# Point mutations in a minibinder against a DUF2383 protein

Target, a DUF2383 domain-containing protein from Gemmataceae: MQKTAKNCDVDALNQLLKGEISAVETYEQAIEKFAGKPGASDLRRIRDEHVHAVSTLKHRVTQFGGEPTTSSGTWGTFAGAVTGTAKVIGPDTVISALKKGEEHGISEYEAAIANADVNQECKVMFRSEFLPNCRRHITELEGLAKS

Starting binder, 66 residues: MDRTEVISRFLRENKGPEAERLAEIMLRVLEAMPPSDDPEDREERRAMKRTVRRELARLRRERRAQ

Predicted starting complex, target first:
């Protein structure tokens, strides 16, 4: 399995996977703060798109002979805990934090696309689906902040 | 964009007292997080702590100067 299937940098895919698990956890905290308020359904839809990315990246890591991470790592634990505990953080601050997370995700997908050791089929998926999704999420979040 | 830079920019986008309280929360969270066996995670956590401490010190200086 490892020798014949390995044509992709599994650690790079796992970094993206850690980021997407972190996004799911952070959005779940944000959804709780927006319960019963305008924008909650948009946040749930965005969270679900990140859940899809988690599932897809887990499959790709396994496909290339790696072990999918199950943890959001230091950043994910930090981001989720901060979002969940901050009574001083209002809705606009939560939206700003989610936007920063999406910007970080964009930079990670751009790095993966530039990485010569990442599989081309994966890069097509990043360019055609995941990167545009992150950019759209930012636009949607900006819309929520204005309403 | 580096994760410590994300923290710094986020704190600078908030107004003084709110940013100071947020920085204090961030530091408490980082201090409570369990240790990791991964050297890269340990270094990332240390870098994040340094960044939050630096920003908190800055925010406190700015508050006292007003």

The site was mostly helical. It took in the target's aromatic W75 and F78, aliphatic residues such as A81, V82 and I89, polar T74, T93 and H104, and charged K18, K100 and E108. The binder faced it with three helices and their adjoining loops.

All structures were predictions, and effects on binding were computed from them rather than measured. Each mutant was compared with the parent sequence, meaning the best design up to that point.

## 1. I7->L

The binder's I7, in helix 1, lay against target W75 and F78. Following I7->L, predicted binding was essentially unaltered, so isoleucine stayed. Leucine kept F78 but lost W75, suggesting that an aliphatic side chain of the same size could fit in more than one way.

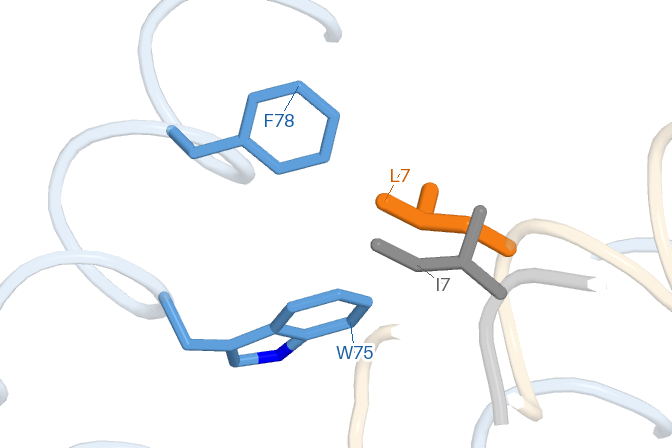
I7->L beside target W75 and F78, with the old side chain gray, the new one orange and target residues blue. Here and below, any dashes link polar atoms that lie close in one sampled model; the discussion ignores those that don't recur across predictions.

## 2. E44->T

E44, in binder helix 3, only grazed target T74 and W75. In silico, E44->T left affinity about where it was, and it was not kept. Threonine made no consistent contact, so one marginal polar residue had probably just replaced another.

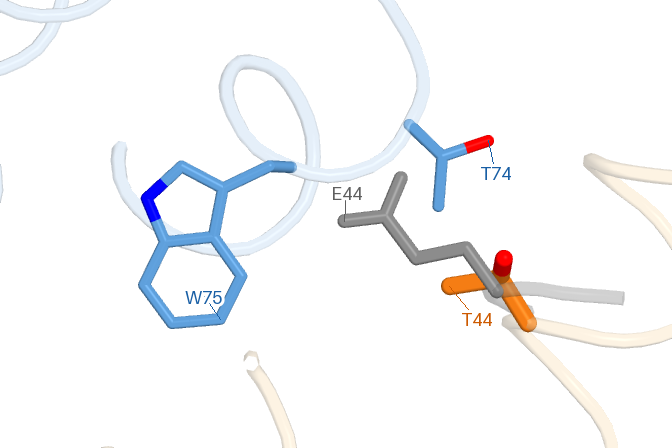
E44->T with target T74 and W75.

## 3. M48->I

From helix 3, the binder's M48 rested on target W75 and F78. The M48->I variant was predicted to bind about as strongly as the parent sequence, which was retained. Its pose could not be modelled reliably, however, so this was weak evidence that a branched residue could stand in for flexible methionine.

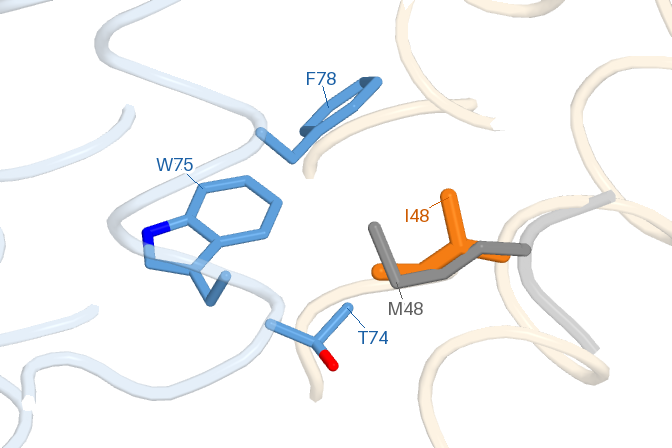
M48->I near target T74, W75 and F78.

## 4. M1->E

The binder's N-terminal M1 hydrogen-bonded through its backbone to target H104 and S107. Relative to the parent sequence, M1->E did not appreciably alter the predicted association, and methionine remained. Glutamate merely brushed H104, which suggested that those terminal hydrogen bonds contributed little.

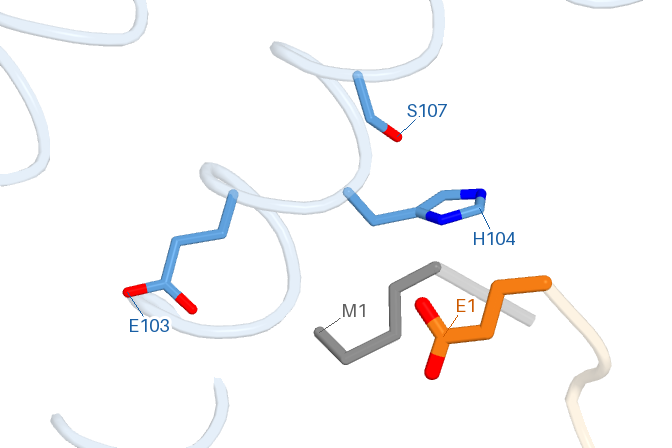
M1->E with target E103, H104 and S107.

## 5. V6->T + D41->E

In the binder, V6 of helix 1 touched target W75, while D41 of helix 3 formed a salt bridge with target K18. For this double mutant, the modelled interface bound better, and it became the parent sequence.

T6 kept W75, reached target K100 and H104, and hydrogen-bonded to the histidine. E41 retained the salt bridge and added hydrogen bonding to target T74, including its backbone, plausibly because glutamate reaches one methylene farther. Elsewhere, binder I25 met target I89, and binder R9 no longer crowded the similarly charged K100. Neither mutation was tested alone, so the credit could not be divided.

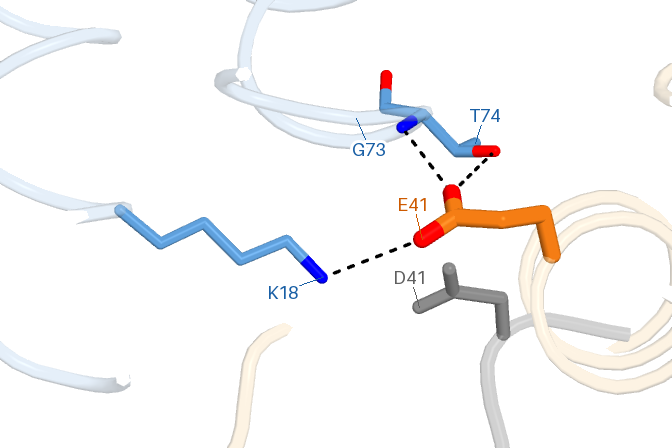
D41->E with target K18, G73 and T74.

## 6. R45->Y

The binder's R45, in helix 3, made only glancing contact with target T74. The R45->Y variant's predicted affinity sank below that of the parent sequence, and it was dropped. No dependable pose emerged to explain this. Arginine may have been useful as a flexible, charged residue on the helix surface.

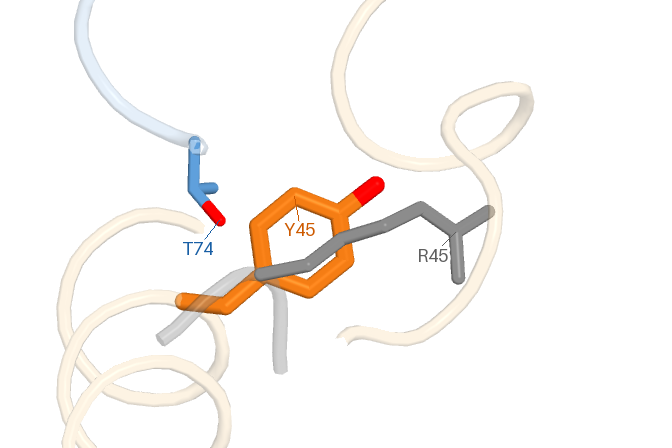
R45->Y next to target T74.

## 7. F10->L + V29->I

Binder F10, in helix 1, covered target S96, A97 and K100, and V29, in helix 2, sat against target F78, A81 and V82. Following F10->L + V29->I, predicted binding was enhanced, and both were carried forward.

L10 touched just A97, while I29 kept all of valine's partners. The binder also gained hydrogen bonds from E13 to target S96 and from N14 to target T93, and its R21 met target V88. The T6 hydrogen bond to H104 and the I25 contact with I89 disappeared. Isoleucine may have filled the hydrophobic patch more fully, or the smaller leucine may have let helix 1 settle; the pair could not distinguish these.

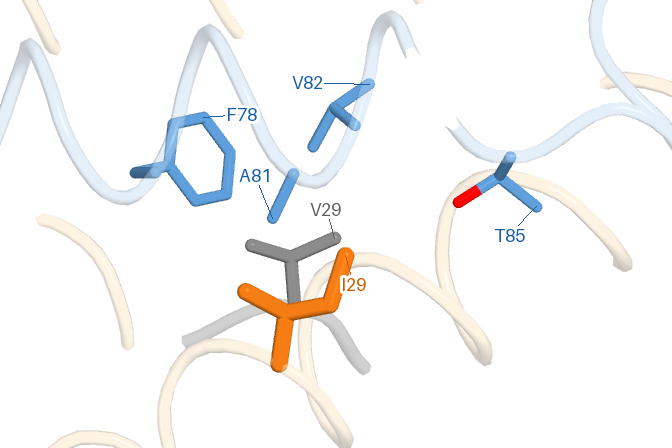
V29->I with target F78, A81, V82 and T85.

## 8. E44->L

Binder E44 was still at the fringe of target T74 and W75. In silico, E44->L raised affinity, giving a new parent sequence. Leucine packed against T74, although binder R21 lost target V88. A likely reading was that leucine offered a nonpolar surface to the methyl group of T74, which glutamate suited poorly and the shorter threonine had not reached. Leucine also favors helices, which may have helped.

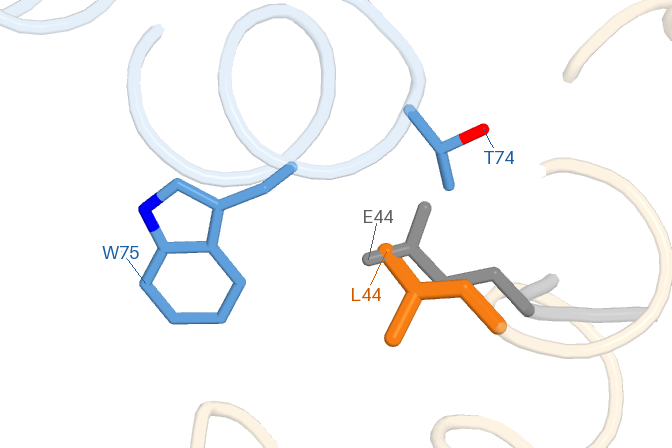
E44->L with target T74 and W75.

## 9. M1->L + I29->L

Binder M1 had a backbone hydrogen bond to target H104, and I29 contacted target F78, A81 and V82. The M1->L + I29->L variant was predicted to bind less strongly and was discarded.

L1 preserved the hydrogen bond, but L29 lost F78. Binder M33 picked up that ring and R45 engaged target T74, while E41 lost the hydrogen bond from its own backbone to T74. Since valine and isoleucine had both reached F78, beta branching at position 29 may have mattered, though a cost from M1->L could not be excluded.

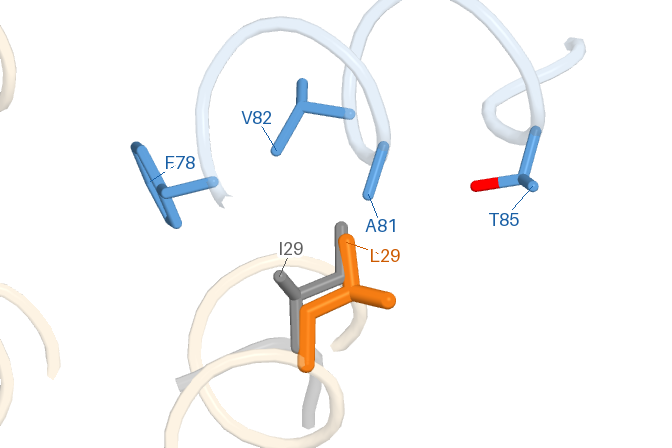
I29->L with target F78, A81, V82 and T85.

## 10. E41->R

The binder's E41 paired with target K18 and hydrogen-bonded to T74. Relative to the parent sequence, E41->R greatly weakened the predicted association and was rejected. The mutant could not be placed with confidence, so the reason had to be inferred: arginine would put a positive charge beside K18 and remove the carboxylate that accepted hydrogen bonds from T74.

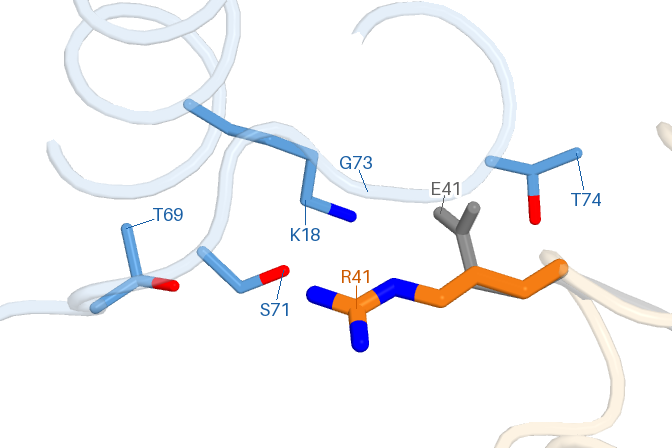
E41->R, laid onto the earlier design's pose, with target K18, T69, S71, G73 and T74.

## 11. R45->V

Binder R45 again began with only a light touch on target T74. For the R45->V variant, the modelled interface bound worse, so arginine stayed. Valine packed against T74, as did binder E41, and binder M33 reached target F78, but the hydrogen bond from E41's backbone to T74 was lost. With tyrosine also unfavorable, arginine perhaps supported the local helix or charge balance in a way the contacts did not reveal.

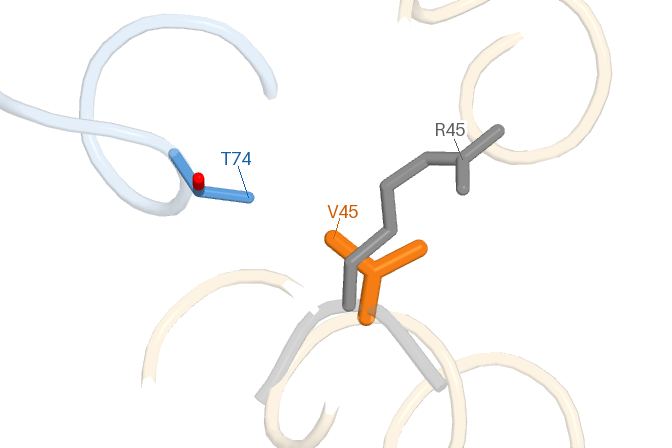
R45->V next to target T74.

## 12. R3->E

In helix 1, binder R3 lay across target W75 and H104 and hydrogen-bonded to the histidine. The R3->E variant's predicted affinity fell far below that of the parent sequence, and it was not kept.

Glutamate retained W75 but lost H104 entirely. Binder R9 gained a salt bridge to target E103, though it also approached the positive K100. Glutamate lacks arginine's reach and hydrogen-bond donors, and its charge was probably unwelcome near target E108, which R3 had paired with in the starting design.

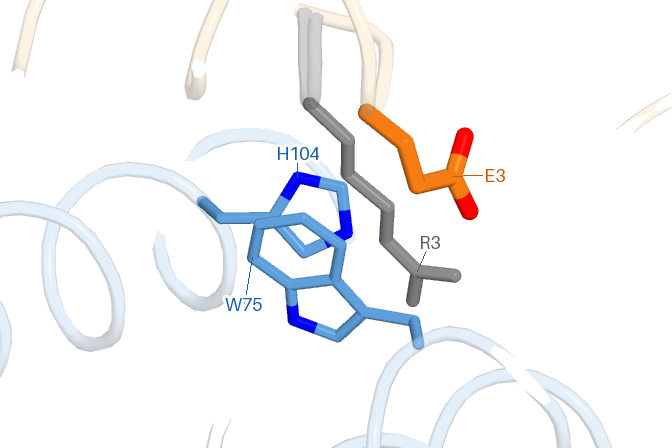
R3->E with target W75 and H104.

## 13. I7->Y

Binder I7 was still nestled against target W75 and F78. Following I7->Y, predicted binding was sharply reduced, and isoleucine was retained. There was no trustworthy pose to inspect. Given that leucine had been tolerated, the space beside the target's rings was probably too tight or too nonpolar for a bulky phenol.

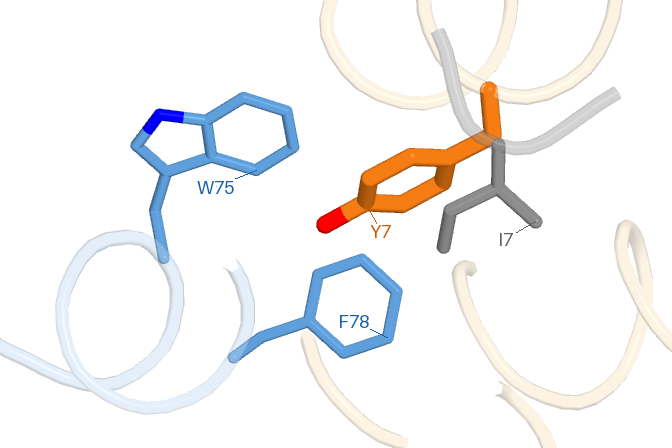
I7->Y with target W75 and F78.

## 14. N14->M

N14, in the loop after binder helix 1, hydrogen-bonded to target T93. In silico, N14->M made little difference to affinity, and the parent sequence stood. Methionine packed on T93 instead, while binder E41 lost its own backbone's hydrogen bond to target T74. The new nonpolar contact apparently just offset what was given up.

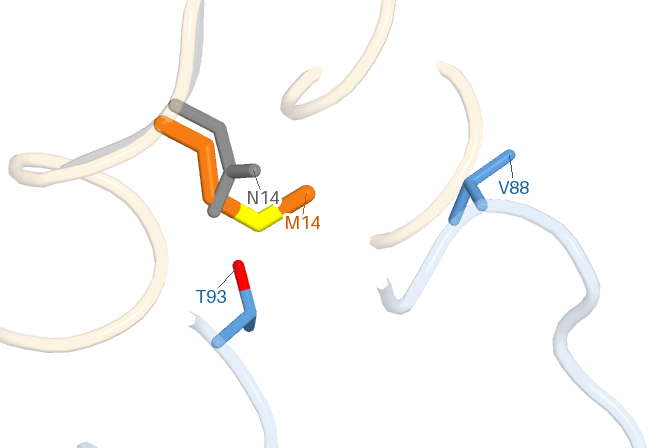
N14->M with target V88 and T93.

## 15. E41->K

Binder E41 still linked target K18 and T74. The E41->K variant was predicted to bind far less strongly and was discarded. As with arginine, its placement was uncertain. The similar outcomes of both basic residues pointed to charge reversal beside K18, together with loss of the carboxylate, as the likely cause.

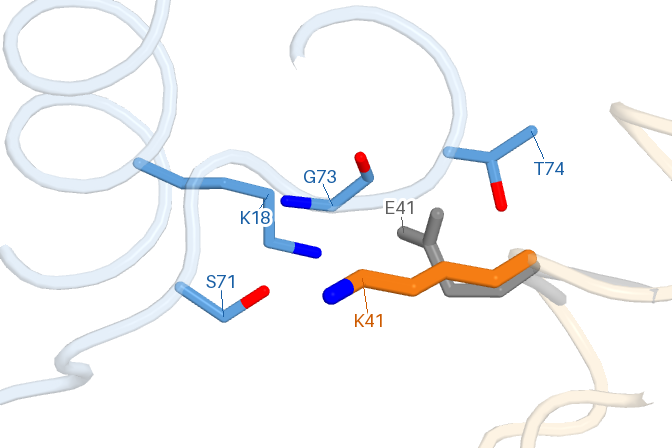
E41->K, laid onto the earlier design's pose, with target K18, S71, G73 and T74.

## 16. N14->L

Binder N14 once more started out hydrogen-bonded to target T93. Relative to the parent sequence, N14->L strengthened the predicted association and was kept.

Leucine packed against T93, and binder E18 took over hydrogen bonding to it. Binder M33 gained target F78, while E13 lost its hydrogen bond to target S96 and L44 lost its packing on T74. Methionine had also touched T93 without benefit, so leucine's more compact shape or the new E18 bond may have made the difference.

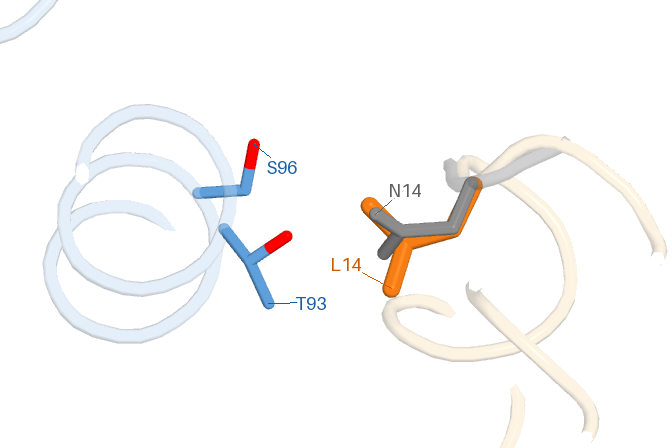
N14->L, with the old binder laid onto the new pose, near target T93 and S96.

## What this target wants from a binder

The best design carried V6->T + F10->L + N14->L + V29->I + D41->E + E44->L. It had a confidently modelled interface and was predicted to bind far better than the starting binder.

Final sequence: MDRTETISRLLRELKGPEAERLAEIMLRILEAMPPSDDPEERELRRAMKRTVRRELARLRRERRAQ

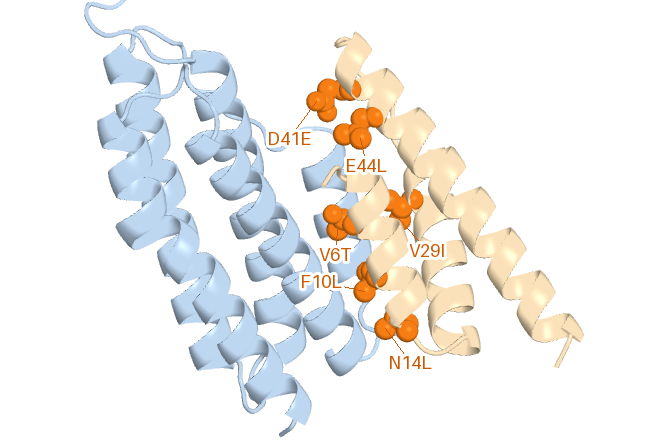
The final complex, with the target pale blue, the binder pale orange and side chains that differ from the start as orange spheres.

The predictions favored aliphatic side chains around target W75 and F78, supplied by binder I7, M26, I29, L30, M33 and M48. Position 7 accepted isoleucine or leucine, but not tyrosine. Isoleucine at 29, leucine at 10 and threonine at 6 all belonged to the best design, though each was supported only by paired mutations.

They also favored specific polar partners: arginine at binder position 3 for target H104, and glutamate at 41 for target K18 and T74. Binder E13 paired with target K100, but was never varied.

At the edges, leucine was preferred at binder 14, against target T93, and at 44, although its contact with target T74 did not persist. Arginine was preferred at 45 despite little direct contact. The changes to avoid most, according to the predictions, were charge reversal at 3 or 41 and a bulky aromatic at 7.